# A minibinder on the helical face of a carrier domain

The binder covered a largely helical patch on a carrier domain-containing protein from a Myxococcales bacterium, where leucine, phenylalanine and isoleucine side chains lay among serines and threonines.

Target sequence: MNHTAEHIERLLLKEIADVCPELSASELRVDASLTADLGLDSLCLTSLFSMIKREIGAIELSSWFIRASNSGIDTIASLAEHLACAAQRRAA

Starting minibinder, 67 residues: SDEAWSRLQDAATLALAGEMDPDELHRFISELQSRGLTSRERFEALLRLAERKGVDVEPFREAARRQ

The two are predicted to dock like this:
Amino acid sequence: MNHTAEHIERLLLKEIADVCPELSASELRVDASLTADLGLDSLCLTSLFSMIKREIGAIELSSWFIRASNSGIDTIASLAEHLACAAQRRAA
Amino acid sequence: SDEAWSRLQDAATLALAGEMDPDELHRFISELQSRGLTSRERFEALLRLAERKGVDVEPFREAARRQ
């Protein structure tokens, strides 16, 4: 299956809405930081990353998360791009 | 800060999600949250679990030293 960043963004938005139903549609922006803007806690992150493992594969995310959250770029869009690139490397 | 420790907790959770059953991890995190621990204490507990699961924990230790 071909995992584009746009497709992955839709999967992430859907899953985040499911695990954090208190978030409004206006808060679920692809440029929103997972931690600083959306406030995802460890339980929500566990659920989100379980979906990623099921749908995309076992992709190492901890190093990305440390760097991205320290720089304020731990956004849905950035995560989707990282996952798309990682999925492409595996298919090659 | 408490936010920085929460980010490290989340990163350790991500590393563990690749190494253990998600339901088991969810229960472990829920148990830690029920204990009234600080974010740092929760991170340290997750880090000990991650080390036991064979995760390379040195990047987390380096990040923690910067706090």
């Amino acid at each position: 299956m071909n995992h584009t960043a746009e497709h992955i963004e839709r999967l992430l938005l859907k899953e985040i809405a499911d695990v954090c139903p208190e978030l409004s549609a206006s808060e679920l922006r692809v440029d929103a930081s997972l931690t600083a803007d959306l406030g995802l806690d460890s339980l929500c992150l566990t659920s989100l990353f379980s979906m990623i493992k099921r749908e995309i594969g076992a992709i190492e995310l901890s190093s990305w998360f440390i760097r991205a959250s320290n720089s304020g770029i731990d956004t849905i869009a950035s995560l989707a791009e990282h996952l798309a690139c990682a999925a492409q490397r595996r298919a090659a | 800060s408490d936010e920085a420790w929460s980010r490290l907790q989340d990163a350790a959770t991500l590393a563990l999600a690749g190494e253990m059953d998600p339901d088991e991890l969810h229960r472990f995190i829920s148990e830690l949250q029920s204990r009234g621990l600080t974010s740092r204490e929760r991170f340290e507990a997750l880090l000990r679990l991650a080390e036991r699961k064979g995760v390379d924990v040195e990047p987390f230790r380096e990040a923690a030293r910067r706090q």

All structures and binding changes here were computed; none was measured. Residues are the binder's unless marked as the target's. Initially, binder helix 1 stretched from target Ser42 across Phe49, Phe65 and Ile66, while helix 2 covered target Leu43, Thr46 and Ser50.

## Helices 1 and 2 across the target face

Thr13→Ile + Ser30→Arg was predicted to stabilize the complex and was carried forward. Both original side chains had only grazed the target. Ile13 now packed against target Ser42 and Thr46, and Arg30 against target Leu43, displacing Gln33 as a contact. Longer side chains plausibly closed gaps, though neither swap was tested alone.

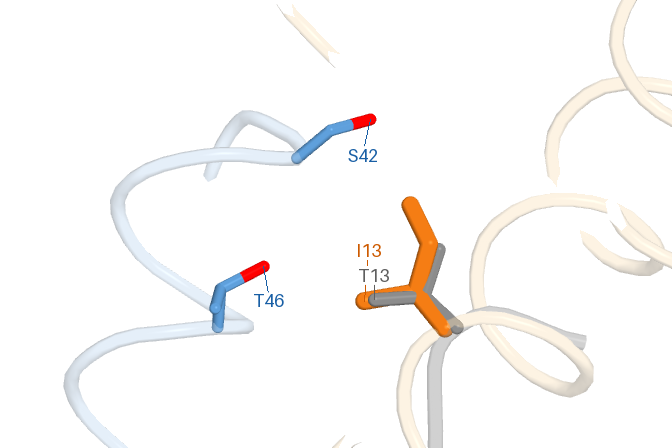
Thr13→Ile beside target Ser42 and Thr46, with the old side chain gray, the new one orange and the target blue. These views use one predicted model apiece and draw its polar contacts as dashes; the description keeps to bonds found in a majority of the models.

Ala15→Val + Ala17→Glu was computed to be highly unfavorable and was dropped. Ala15 had lightly touched target Ser62, and Ala17 target Phe49, Ser50 and Lys53. The candidate could not be placed reliably, so crowding by the larger side chains is only a guess.

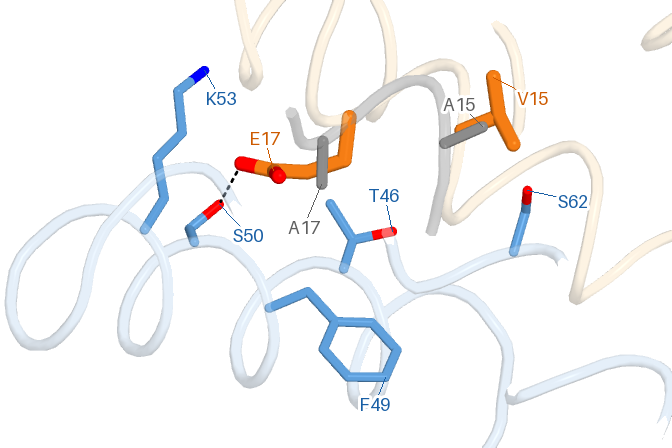
Ala15→Val + Ala17→Glu near target Phe49, Ser50, Lys53 and Ser62.

With Asp10→Ile + Gly18→Arg, predicted binding was stronger, and both swaps were kept. Ile10 met target Leu45 and Phe65 as aspartate had, presumably without the cost of burying a charge. Arg18 retained glycine's backbone hydrogen bond to target Lys53, added one to the backbone of target Ala58, and lay against the oppositely charged target Glu60.

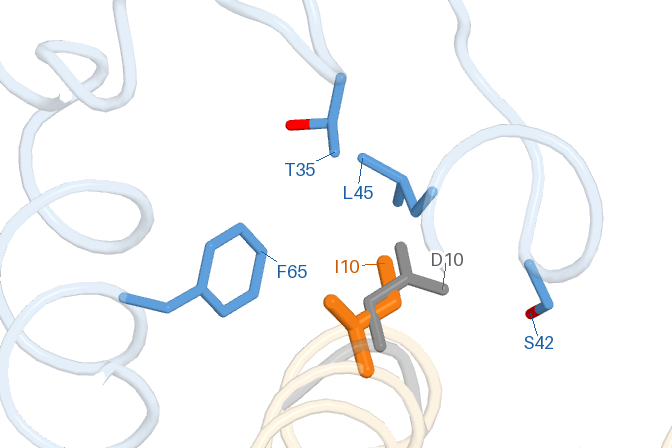
Asp10→Ile among target Thr35, Ser42, Leu45 and Phe65.

Leu14→Ala + Ile29→Val was predicted to boost binding greatly and became the best design so far. Ala14 kept target Phe49 and Leu61 but gave up target Ser62 and Phe65. Val29 kept target Leu43 and exchanged target Thr46 for Ser42. Smaller side chains may have let the helices settle, since Ile10 reached target Phe49, Gln9 hydrogen-bonded to target Ser42, and the Ala11 backbone bonded to target Ser62.

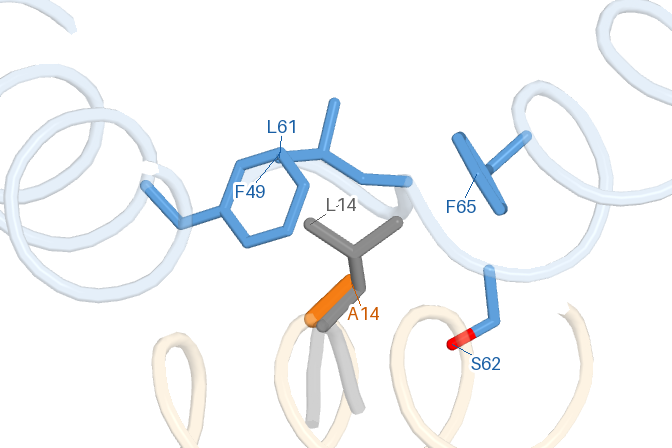
Leu14→Ala facing target Phe49, Leu61, Ser62 and Phe65.

## Between target Ser42 and Ser62

Ala15→Ser + Leu25→Ile made predicted binding much weaker and was rejected. Ser15 hydrogen-bonded to target Ser62, as the alanine backbone had, and Ile25 still met target Thr46. However, the hydrogen bonds from Gln9 and Ala11 disappeared, suggesting that helix 1 sat less well.

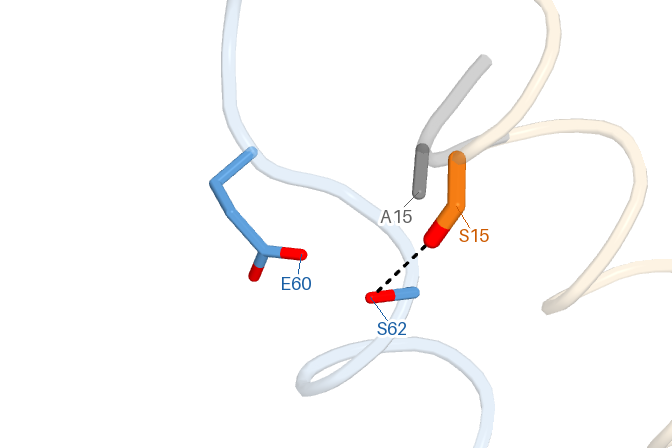
Ala15→Ser beside target Glu60 and Ser62.

Arg7→Lys + Gln9→Arg was predicted to destabilize the complex severely and was discarded. Arg7 had rested on target Phe65 and Ser69, and Gln9 had bonded to target Ser42. No trustworthy arrangement emerged to show what their replacements did.

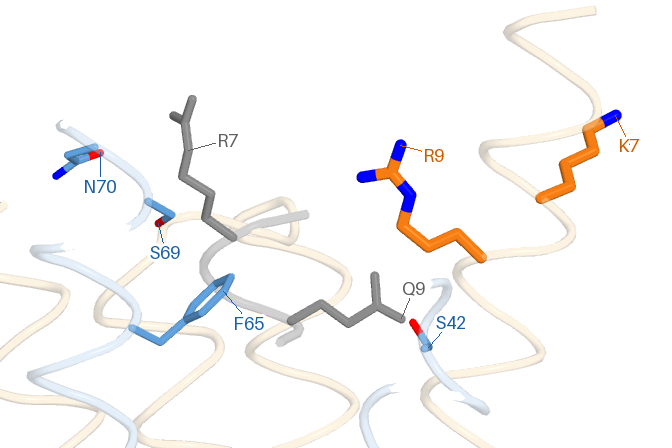
Arg7→Lys + Gln9→Arg laid onto the earlier pose, near target Ser42, Phe65 and Ser69.

Glu19→Gln + Leu25→Phe was computed to be unfavorable and was not kept. Position 19 still only brushed target Lys53, and position 25 still packed against target Thr46. Ile13 lost that threonine, and Ala11 its bond to target Ser62, perhaps because the aromatic ring needed more room.

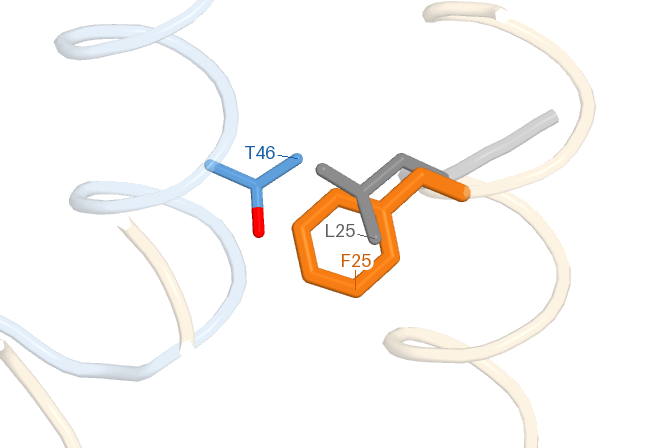
Leu25→Phe against target Thr46.

Ala14→Pro + Glu19→Val was predicted to diminish binding and was set aside. The binder docked differently: position 14 left target Phe49 and Leu61 for Ser42, while the formerly marginal position 19 covered target Phe49, Ser50 and Lys53. Proline lacks the amide hydrogen a helix uses and may have distorted helix 1.

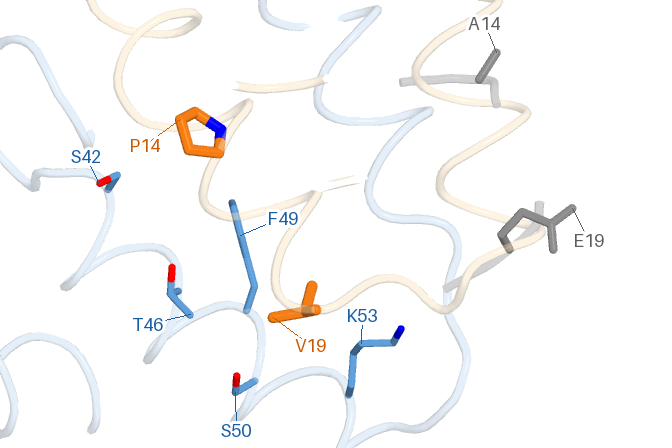
Ala14→Pro + Glu19→Val near target Ser42, Phe49 and Lys53, with the old binder laid onto the new pose.

For Arg7→Tyr + Val29→Ile, predicted binding was weaker, so the best design so far stood. Tyr7 kept target Ser69 but traded target Phe65 for Thr35, while Ile29 had the same partners as valine. Lost hydrogen bonds from Gln9, Ala11 and Ala15 to target Ser42 and Ser62 may explain the decline.

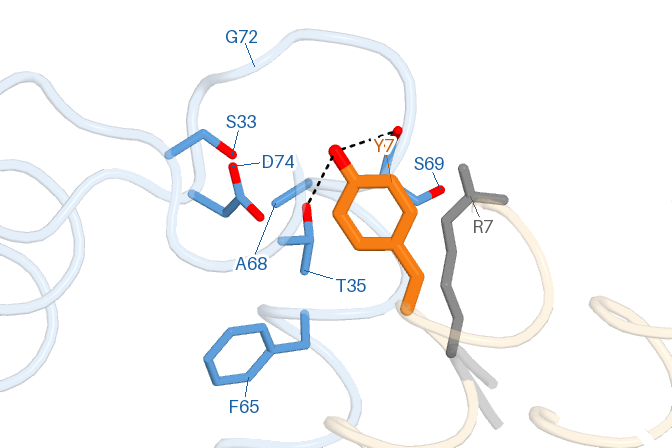
Arg7→Tyr near target Thr35, Phe65 and Ser69.

Gln9→Thr + Ala11→Thr was computed to be strongly unfavorable and was dropped. Thr9 lost the hydrogen bond to target Ser42, probably for lack of reach. Thr11 kept its backbone bond to target Ser62 and its contact with target Ile66, and now met target Phe65, which Arg7 lost.

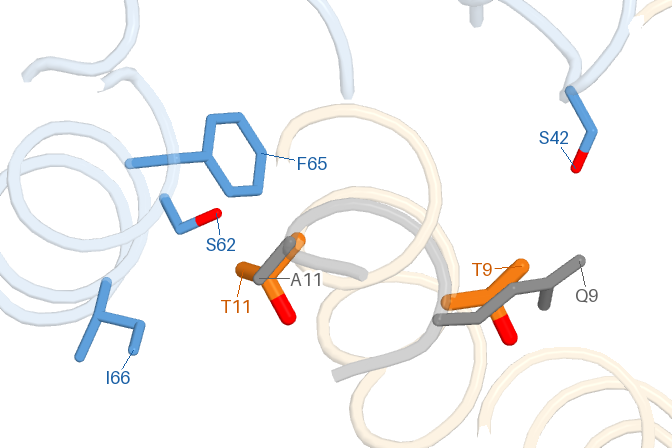
Gln9→Thr + Ala11→Thr with target Ser42, Ser62, Phe65 and Ile66.

Ile10→Leu + Ala15→Met was predicted to destabilize the complex and went no further. Leu10 held target Leu45 and Phe65 but exchanged target Phe49 for Ser42, suggesting that shape mattered as well as hydrophobicity. Met15 lost alanine's backbone bond to target Ser62 and gained no packing in return.

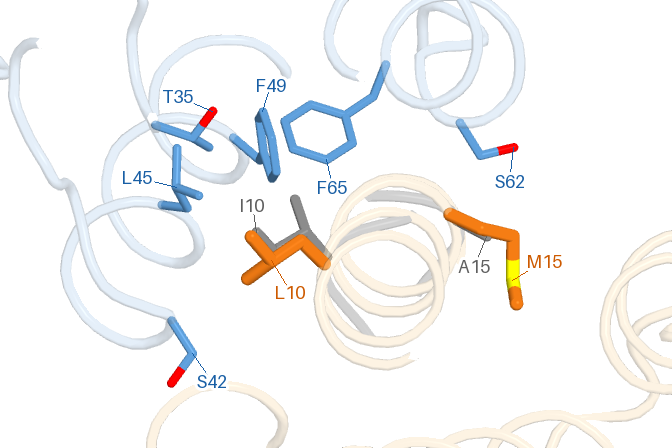
Ile10→Leu + Ala15→Met with target Leu45, Phe49, Ser62 and Phe65.

## The flanks on helices 2 and 4

Gln33→Glu + Phe60→Leu left predicted binding essentially unchanged and was not adopted. Gln33 had by now returned to target Leu43; glutamate hydrogen-bonded to target Ser42 instead. Position 60 remained peripheral, and Ala15 lost its bond to target Ser62, so gains and losses may have cancelled.

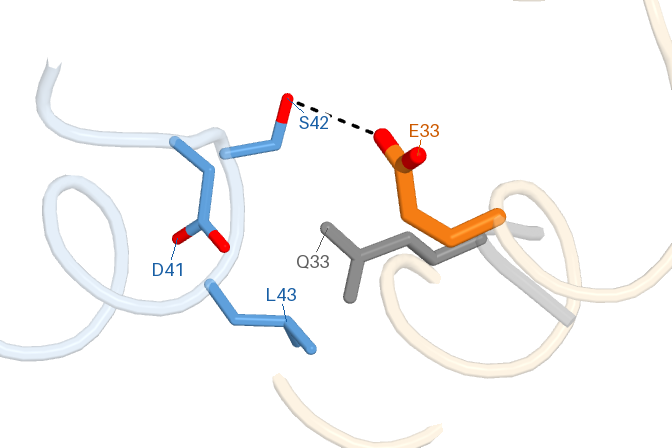
Gln33→Glu near target Asp41, Ser42 and Leu43.

Pro22→Gly + Phe60→Val was computed to be favorable and was carried forward. Gly22 largely surrendered proline's contact with target Ser50, and Val60 only skimmed target Ser62 and Ile66, which hardly explains the gain. It may have been indirect, as Arg18 reached target Ile59 and Ala63 reached target Ile66.

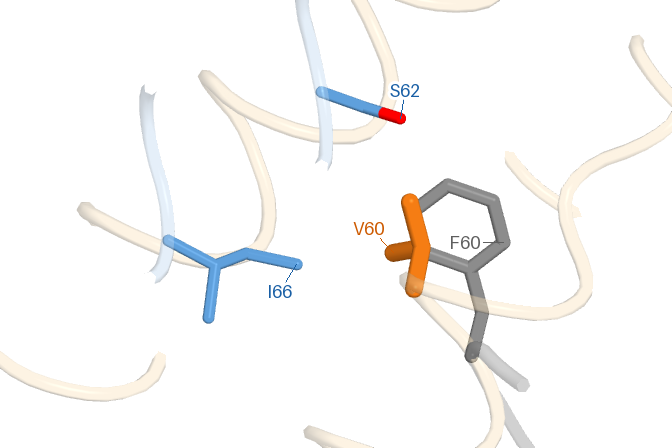
Phe60→Val near target Ser62 and Ile66.

## Along helix 1 and around target Leu43

With Ala15→His + Met20→Gln, predicted binding was far weaker, and the candidate was rejected. In a different docking arrangement, His15 pressed against target Phe49, Leu61 and Phe65, whereas alanine had just grazed target Ser62. Loop position 20 lost its backbone bond to target Lys53. Histidine possibly did not fit the earlier arrangement.

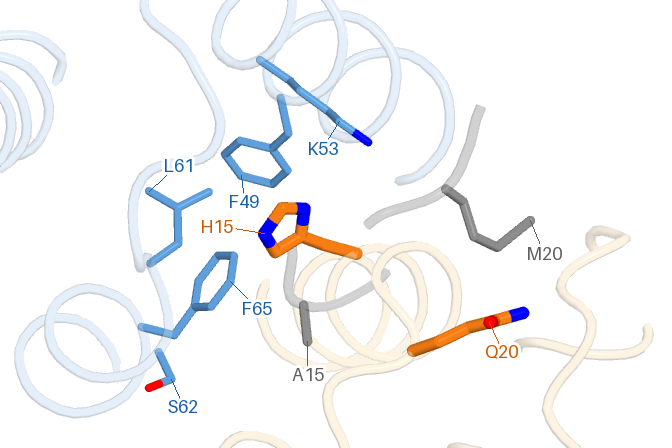
Ala15→His + Met20→Gln with target Phe49, Lys53, Leu61 and Phe65.

Arg7→Gln + Arg18→Tyr was predicted to diminish binding sharply and was discarded. The binder shifted, moving position 7 from target Ser69 to Ala36. Tyr18 gained target Phe49, Lys53 and Leu61 but abandoned target Ala58 and Glu60. Ile10 lost target Leu45 and Phe49, hydrophobic packing that the new contacts apparently could not replace.

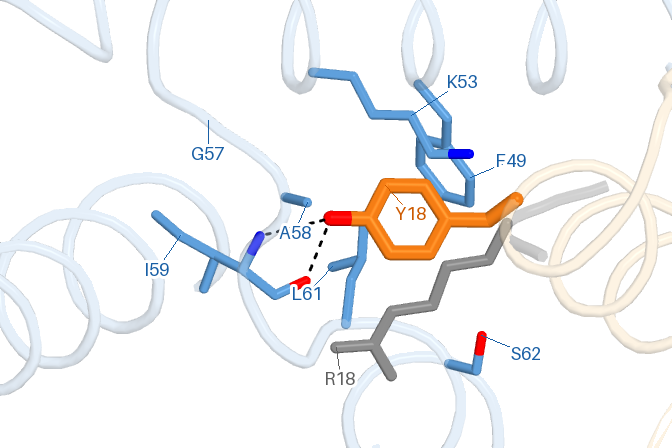
Arg18→Tyr near target Phe49, Lys53, Ala58 and Ile59, with the old binder laid onto the new pose.

Arg7→Tyr + Ile10→Arg was computed to be very unfavorable and was not retained. Position 7 moved from target Ser69 to Ile66. Arg10 lost target Phe49 and brought a charge against target Leu45 and Phe65, where shedding water was probably costly.

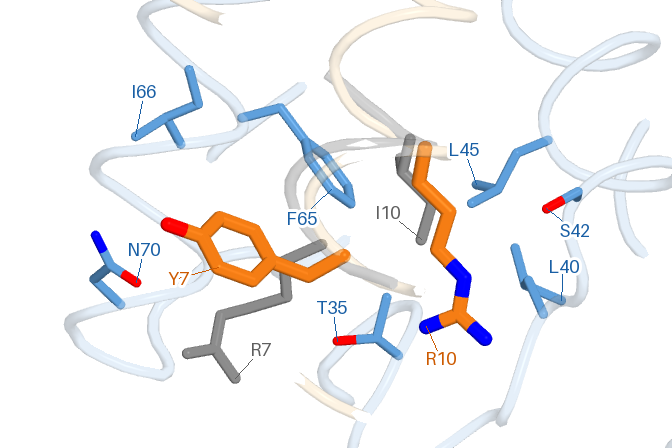
Arg7→Tyr + Ile10→Arg with target Leu45, Phe65 and Ile66.

Val29→Ile + Gln33→Ala was predicted to destabilize the complex greatly and was dropped. Both original residues had covered target Leu43, with Val29 also meeting target Ser42. Without a dependable model of the new complex, the cause remained unclear.

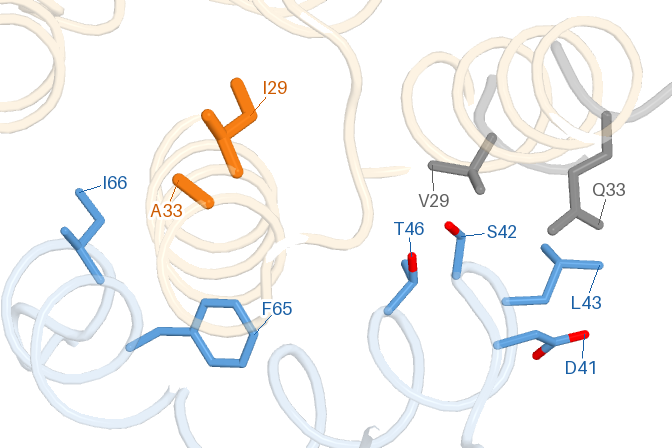
Val29→Ile + Gln33→Ala laid onto the earlier pose, near target Ser42, Leu43 and Thr46.

Ile13→Trp + Arg18→Ile gave much weaker predicted binding and was rejected. Trp13 kept target Ser42 but lost target Thr46, and Gln9 lost its hydrogen bond, perhaps through crowding. Ile18 touched target Glu60 and bonded through its backbone to target Lys53, but its nonpolar side chain could not replace arginine's bond to target Ala58.

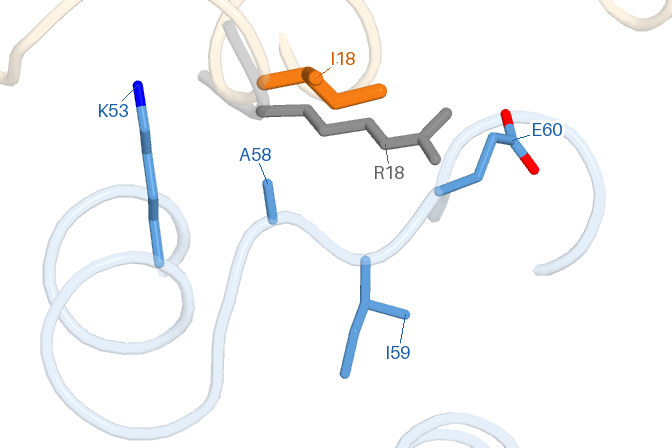
Arg18→Ile beside target Lys53, Ala58, Ile59 and Glu60.

## The whole interface

The best design overall combined Asp10→Ile + Thr13→Ile + Leu14→Ala + Gly18→Arg + Pro22→Gly + Ile29→Val + Ser30→Arg + Phe60→Val. Its interface was confidently modelled, and its predicted binding was far stronger than the starting design's.

Final sequence: SDEAWSRLQIAAIAALAREMDGDELHRFVRELQSRGLTSRERFEALLRLAERKGVDVEPVREAARRQ

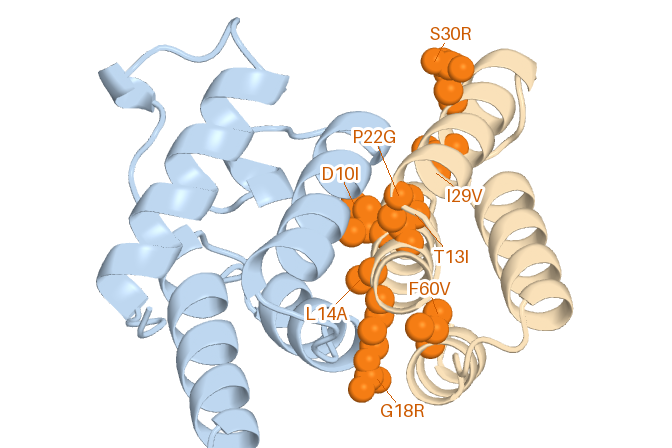
The final complex, with the target pale blue, the binder pale orange and the changed side chains as orange spheres.

Because swaps came in pairs, preferences at single positions are inferences. The predictions favored a compact nonpolar center: Ile10 on target Leu45, Phe49 and Phe65, Ile13 on target Ser42 and Thr46, a small Ala14 over target Phe49 and Leu61, Leu25 on target Thr46, and Val29 on target Leu43. Around it they favored long polar side chains, with Arg7 at target Ser69, Gln9 bonding to target Ser42, and Arg18 reaching the target's Ala58–Glu60 loop. They disfavored candidates with a charge at position 10, proline at 14, aromatic bulk at 13 or 25, or any of the larger residues tried in place of Ala15.